The target is an ArnR1-like winged helix-turn-helix domain-containing protein from Pyrobaculum.

Target sequence: MKGSKSDLYIIYRLLKILKEKGPLSKTKLALYAYLNYQRAVKYLHYLQEACLVQIDKEVKITRRGLETLEKIEEVLRDLGLGS

Starting minibinder sequence: SRMTGEELIEKALEIAADLMPGLAERLREIVERAGEMSDEELERELERLADANPEDAPLVADLIDRIIRRMRREQ

Predicted complex (target, then binder):
Amino acid sequence: MKGSKSDLYIIYRLLKILKEKGPLSKTKLALYAYLNYQRAVKYLHYLQEACLVQIDKEVKITRRGLETLEKIEEVLRDLGLGS
Amino acid sequence: SRMTGEELIEKALEIAADLMPGLAERLREIVERAGEMSDEELERELERLADANPEDAPLVADLIDRIIRRMRREQ
């Protein structure tokens, strides 16, 4: 299954950065996540449709986003894939 | 602390439901039949789902595959 690990890990990193640093512009978030801007925006729109982030001038993780992040962390940690 | 394979699968399906609700239902159907599938059959079923939903299904399908293979090895 090509690329699936990368996508989930990228979503994990985006949510984790927002949890730890609070609201951020799309540009700063992309920088912290080591993503180019266009790729970051694609993931952010996906996360907004899933109601895991809110995007106004800045990106902010939602309560649902925090809950999903916790689930991802638990599973990744148990599989030896988290950090 | 370590989760059982069943707990991991339920958590992965919850993640799928959070990301794409319709995908979670399809993944659960595969998981419920996984005990009747070889490793190769399971991989094919998950690949079929990923191919039909190329932007969504790969996010969680790989996680499900890893969990089920781990459960089978612990047998």
């Amino acid at each position: 299954m090509k690329g699936s690990k990368s996508d989930l890990y990228i979503i994990y990193r985006l949510l984790k950065i927002l949890k730890e640093k609070g609201p951020l512009s799309k540009t700063k978030l992309a920088l912290y996540a080591y993503l180019n801007y266009q790729r970051a925006v694609k993931y952010l729109h996906y996360l907004q449709e899933a109601c895991l982030v809110q995007i106004d001038k800045e990106v902010k993780i939602t309560r649902r986003g925090l809950e999903t992040l916790e689930k991802i962390e638990e599973v990744l940690r148990d599989l030896g894939l988290g950090s | 602390s370590r989760m059982t394979g069943e707990e991991l699968i339920e958590k992965a399906l919850e993640i799928a439901a959070d990301l794409m609700p319709g995908l979670a239902e399809r993944l659960r159907e595969i998981v419920e039949r996984a005990g009747e599938m070889s490793d190769e059959e399971l991989e094919r079923e998950l690949e079929r789902l990923a191919d039909a939903n190329p932007e969504d299904a790969p996010l969680v399908a790989d996680l499900i595959d890893r969990i089920i293979r781990r459960m089978r090895r612990e047998q």

All structures and binding outcomes here are computed predictions, not laboratory measurements.

## Step 1: positions 11 and 14

The binder with K to F at position 11 and E to R at position 14 is predicted to bind far less avidly than the starting design, which remains the current lead. In the binder's first helix, K11 lies against target K71 and V75 and forms a salt bridge with target E74, while binder E14 rests on target K71. The mutant cannot be placed reliably on the target. Losing the bridge and putting arginine beside a lysine are both plausible causes.

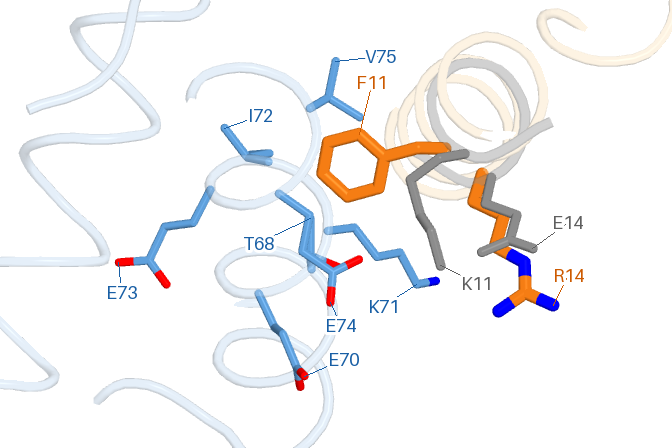
K to F at position 11 and E to R at position 14 are overlaid on the earlier pose, with old side chains gray, new ones orange and target residues, including K71, E74 and V75, blue. In every panel, a dashed line is a polar contact in that particular model; the text follows the consensus of the predictions, so the two can differ.

## Step 2: positions 54 and 56

Carrying P to V at position 54 and D to F at position 56, the binder is predicted to bind far better than the current lead. In the second helix, D56 only grazes target Y46, whereas F56 packs against target I11 and Y46. Binder V54 brushes target Y43, where proline has no stable contact. An aromatic ring probably suits this nonpolar patch better than a carboxylate, though neither mutation is tested alone. Both are kept.

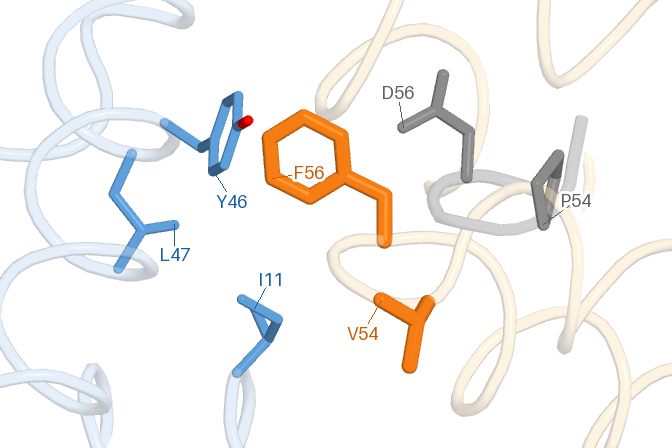
D to F at position 56 and P to V at position 54 appear with target I11, Y46 and L47.

## Step 3: position 59

For L to I at position 59, the prediction is a large setback. In the second helix, L59 contacts target Y9 and I72 and shares a backbone hydrogen bond with target L8. Isoleucine instead sits against target D7 and L8, and binder D62 loses its hydrogen bond to target Y9. Branching closer to the backbone may fit poorly with these particular neighbors. Leucine stays.

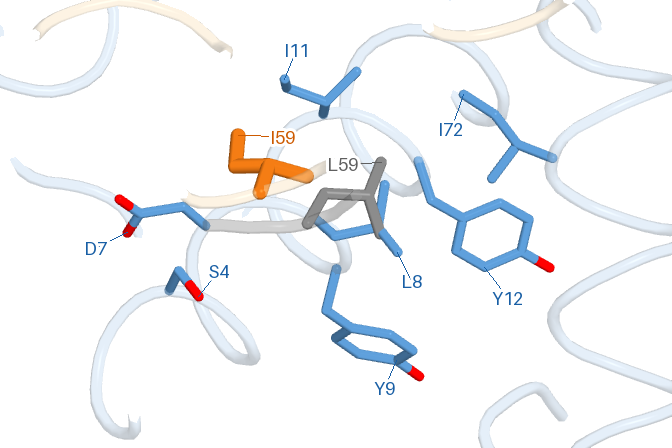
L to I at position 59 is shown among target D7, L8, Y9 and I72.

## Step 4: position 55

After E to F at position 55, the binder is expected to hold the target more tightly than the current lead does. Binder E55 touches only target Y46, but F55 spreads across target K42, Y43 and Y46. Its neighbor F56 also gains target L47. The ring likely complements the tyrosines better than a charged group does, and the mutation is carried forward.

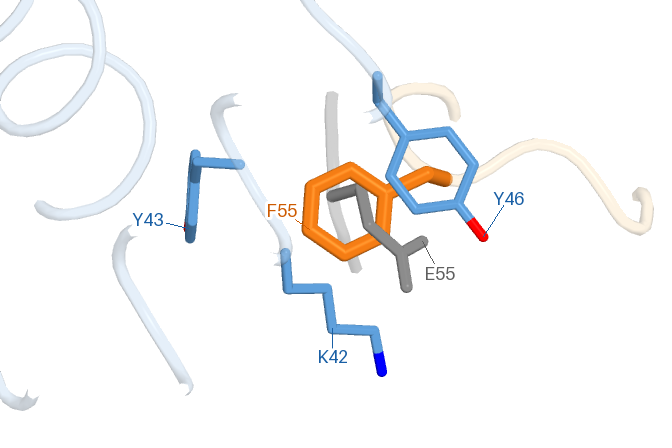
E to F at position 55 is drawn beside target K42, Y43 and Y46.

## Step 5: position 37

The binder with M to K at position 37 is predicted to bind far less avidly than the current lead. This loop position has no lasting target contact with either side chain, so the contacts do not explain the loss. Methionine is retained.

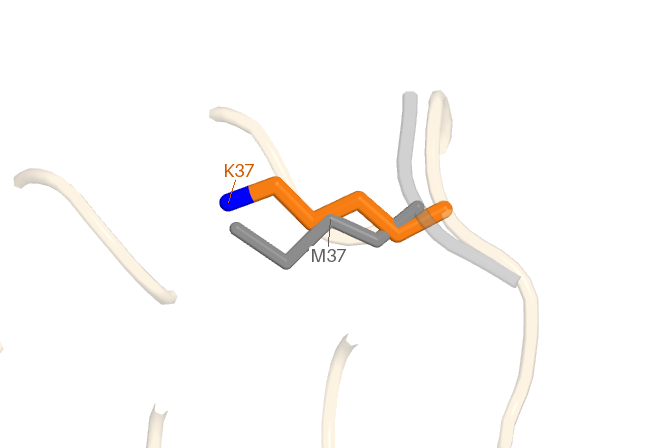
M to K at position 37 has no target residue close enough to draw.

## Step 6: position 49

Carrying L to N at position 49, the binder is computed to bind far worse than the current lead. Neither residue engages the target from this second-helix site, yet binder I15 loses target V75 and binder L19 loses target I11. An indirect effect on how the first helix sits is possible. The mutation is dropped.

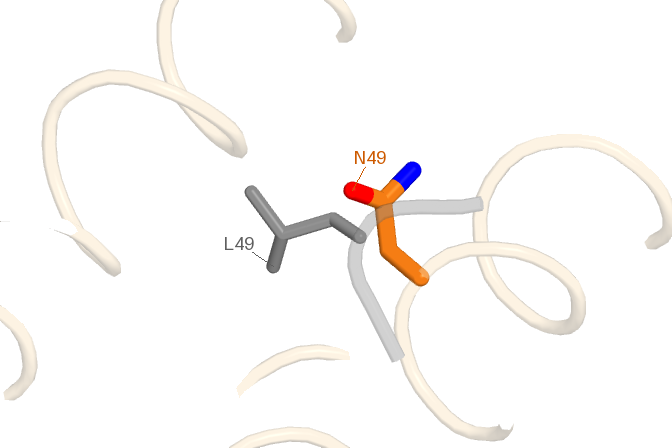
L to N at position 49 is shown with no target residue nearby.

## Step 7: position 51

For D to E at position 51, the prediction is a neutral change. This second-helix side chain lengthens but keeps its charge, and neither version makes a consistent target contact. The current lead stands.

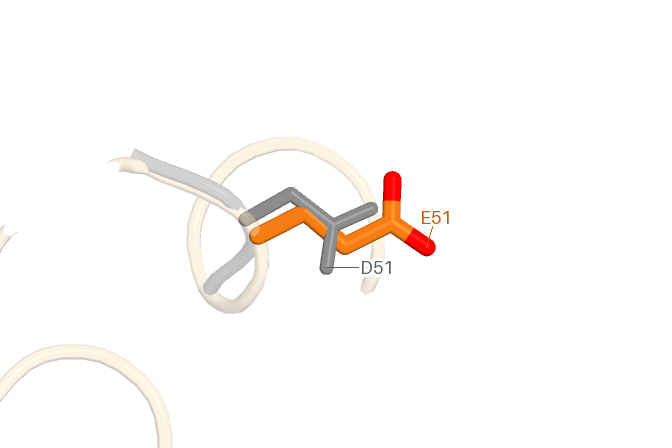
D to E at position 51 appears with no target residue in range.

## Step 8: positions 54, 59 and 66

After V to P at position 54, L to I at position 59 and R to E at position 66, the binder is expected to hold on more loosely than the current lead does. Position 54 has no stable target contact either way, and position 59 stays against target D7 and L8. Binder E66 turns a like-charge encounter with target K5 into a salt bridge, while binder L19 loses target I11. An attractive new charge pair evidently need not improve a whole variant. The cost cannot be assigned to one mutation, and none is kept.

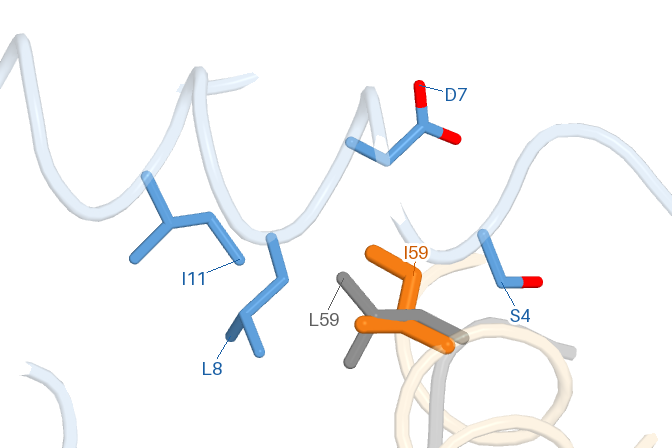
L to I at position 59 is shown with target S4, D7, L8 and I11.

## Step 9: positions 39, 49 and 73

The binder with D to E at position 39, L to N at position 49 and R to E at position 73 is predicted to bind far less avidly than the current lead. None of these second-helix sites steadily touches the target, before or after. Binder N49 is the likeliest cause, given its effect alone in step 6. The set is discarded.

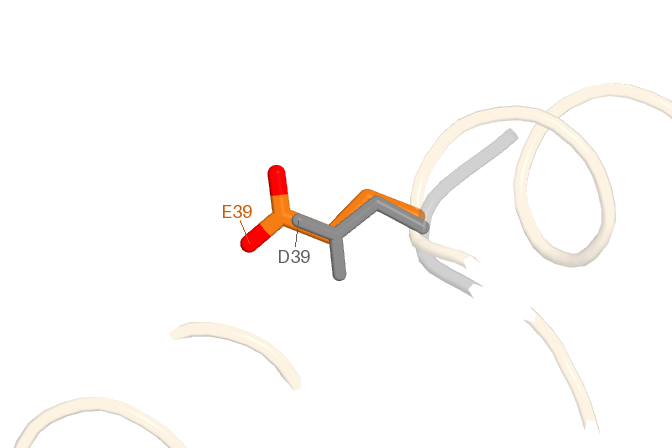
D to E at position 39 is shown with the old binder overlaid on the new pose and no target residue nearby.

## Step 10: position 18

Carrying D to T at position 18, the binder is modelled as binding worse than the current lead. From the first helix, D18 makes a hydrogen bond to target T68 and a salt bridge to target K71. Threonine gives these up and leans on target L52, while binder E14 takes over the bridge. The branched shape of threonine may suit this site less well. Aspartate stays.

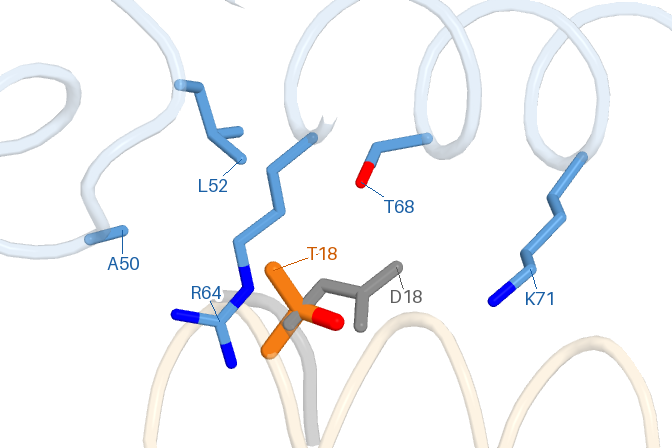
D to T at position 18 appears near target L52, T68 and K71.

## Step 11: positions 1 and 50

For S to P at position 1 with A to F at position 50, the prediction is a large setback. The binder's first residue merely grazes target D78 in both forms, and position 50 has no regular target partner. The contacts offer no explanation, although a bulky ring might crowd the binder's own fold. Neither mutation is kept.

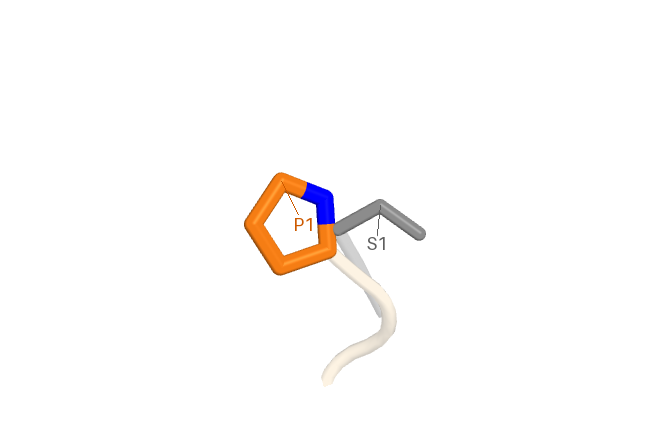
S to P at position 1 has no target residue close enough to draw.

## Step 12: position 55

After F to W at position 55, the binder is expected to hold the target far more loosely than the current lead does. Tryptophan keeps target Y43 and Y46 but trades target K42 for I11, which binder L19 no longer reaches. The site seems sensitive to ring size and shape, so one aromatic cannot simply replace another. F55 remains.

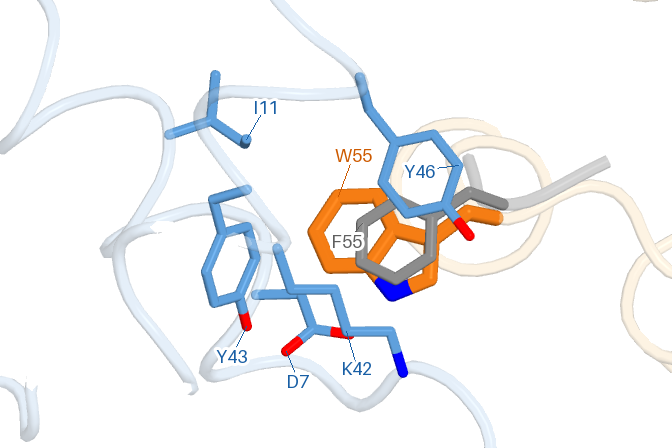
F to W at position 55 is drawn with target I11, K42, Y43 and Y46.

## Step 13: positions 15 and 66

The binder with I to E at position 15 and R to Y at position 66 is predicted to bind far less avidly than the current lead. Binder I15 nestles against target K71, I72 and V75, and binder R66 lies against target K5. No trustworthy arrangement emerges for the mutant complex. Pushing a charge onto a largely nonpolar surface is a likely cause, though tyrosine may contribute. Both mutations are dropped.

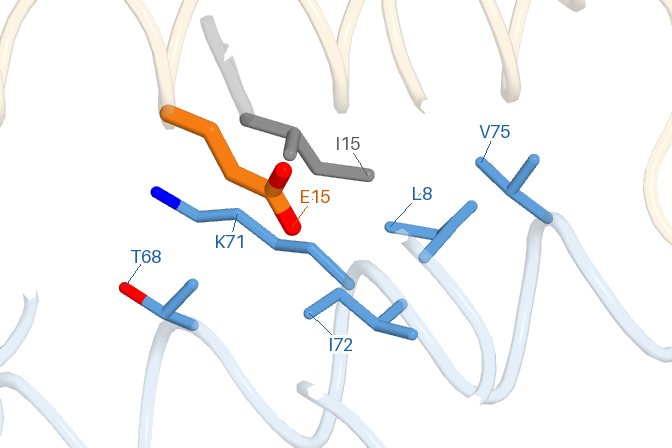
I to E at position 15 is overlaid on the earlier pose beside target K71, I72 and V75.

## Step 14: position 47

Carrying E to D at position 47, the binder is predicted to bind much like the current lead. Glutamate at this second-helix site has no persistent contact, and the shorter aspartate only skims target M1. The lead is unchanged.

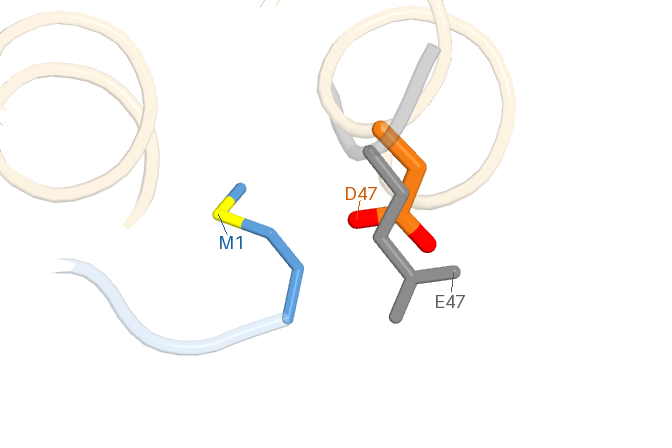
E to D at position 47 appears near target M1.

## Step 15: positions 18 and 66

For D to L at position 18 with R to S at position 66, the prediction is a large setback. Binder L18 lies across target R64, E67, T68 and K71, with a backbone hydrogen bond to R64, but lacks aspartate's polar links to T68 and K71. Binder S66 scarcely reaches target K5, against which arginine rests. Leucine may be too nonpolar here, or serine too short. Neither is carried forward.

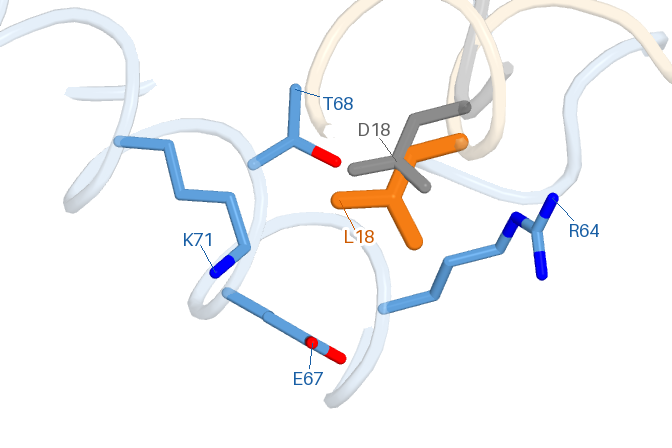
D to L at position 18 is shown among target R64, E67, T68 and K71.

## Step 16: positions 21, 58 and 59

After P to E at position 21, P to G at position 58 and L to I at position 59, the binder is expected to hold on more tightly than the current lead does. In the first helix, E21 forms a salt bridge with target R64, where proline has no stable contact. The light touch of position 58 moves from target S4 to K2 and G3. Binder I59 keeps target D7 and L8, adds G3 and S4, and shares a backbone hydrogen bond with G3. Binder L23 also gains target E49 and A50.

Isoleucine at position 59 fares poorly in steps 3 and 8, so context probably matters. Removing the adjacent proline may let it settle differently, or the other mutations may outweigh its cost. All three enter the current lead.

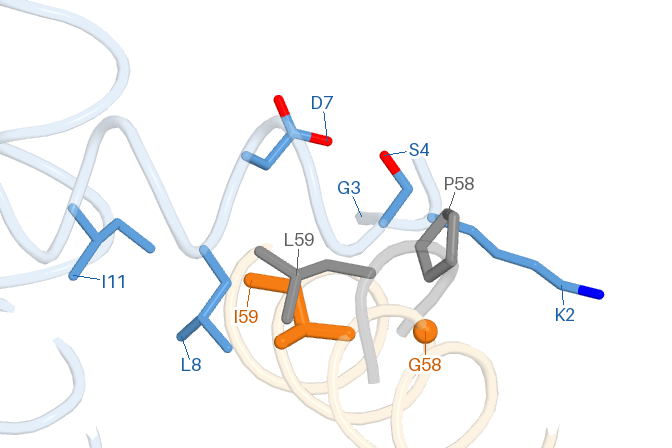
L to I at position 59 and P to G at position 58 appear with target K2, G3, S4, D7 and L8.

## Step 17: position 18

The binder with D to N at position 18 is predicted to bind about as avidly as the current lead. Asparagine exchanges the links to target T68 and K71 for a backbone hydrogen bond to target R64, and binder E14 pairs with target K71. The charge at position 18 thus seems dispensable in this lead. The same E14 bridge accompanies threonine and leucine, so asparagine's polar, aspartate-like shape may better explain the tolerance. D18 stays.

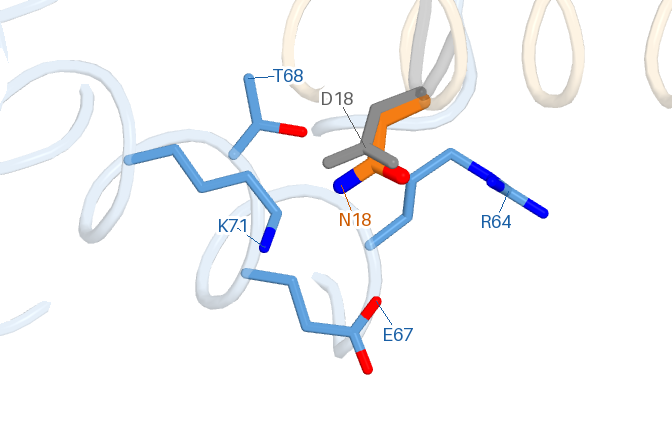
D to N at position 18 is drawn beside target R64, E67, T68 and K71.

## Step 18: position 23

Carrying L to Y at position 23, the binder is computed to bind like the current lead. Leucine in the first helix touches target E49 and A50, while tyrosine keeps only A50. The larger ring appears tolerated but unhelpful, and is not kept.

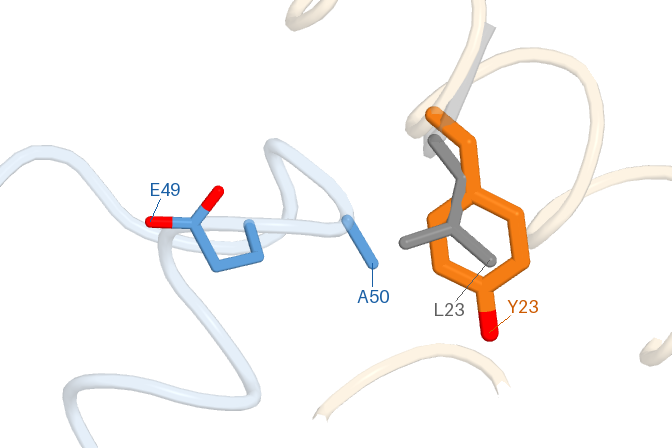
L to Y at position 23 appears with target E49 and A50.

## Step 19: positions 49 and 66

For L to E at position 49 with R to M at position 66, the prediction is a neutral change. Binder L49 grazes target E49, so glutamate brings like charges together. Binder M66 stays against target K5 without arginine's repulsion, and binder R2 loses its salt bridge to target D78. Gains and losses may cancel. The result also cautions against reading step 6 as proof that position 49 must be nonpolar. The current lead stands.

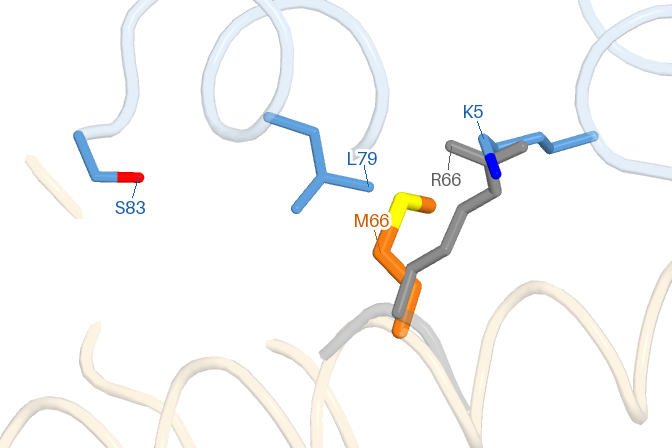
R to M at position 66 is shown with target K5, L79 and S83.

## The resulting design

The best design is the lead from step 16, predicted to bind far better than the start. It carries P to E at position 21, P to V at 54, E to F at 55, D to F at 56, P to G at 58 and L to I at 59.

Final sequence: SRMTGEELIEKALEIAADLMEGLAERLREIVERAGEMSDEELERELERLADANVFFAGIVADLIDRIIRRMRREQ

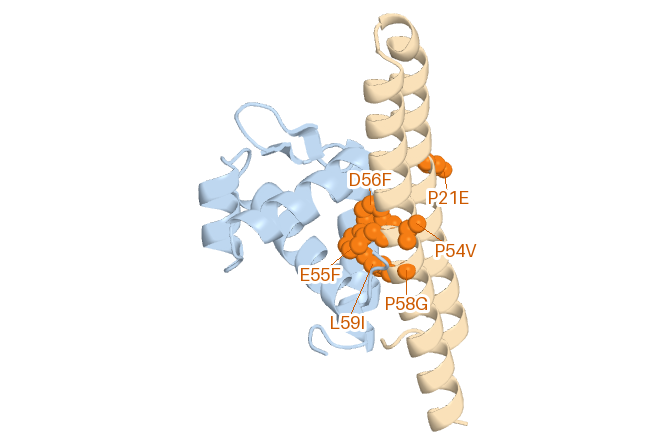
The whole final complex shows the target in pale blue, the binder in pale orange and side chains that differ from the start as orange spheres.

## What this target wants

The predictions favor phenylalanine at binder positions 55 and 56, covering the patch around target Y43, Y46 and L47, although only F55 is tested alone. Aliphatic side chains at binder positions 8, 15, 63 and 67 together cover target I72, V75 and L79. Binder I59 meets the target's N-terminal segment, and is favored only in company with G58 and E21.

Around this nonpolar center, the models favor complementary charges: binder K11 with target E74, binder E21 and E25 with target R64, and binder R2 and R70 with target D78. Binder position 18 does best with aspartate or asparagine.

The predictions argue against tryptophan at binder position 55, threonine at 18, and the tested pairs of mutations that remove K11, I15 or D18. They also disfavor lysine at 37 and asparagine at 49, so a position without a steady target contact is not necessarily free to change.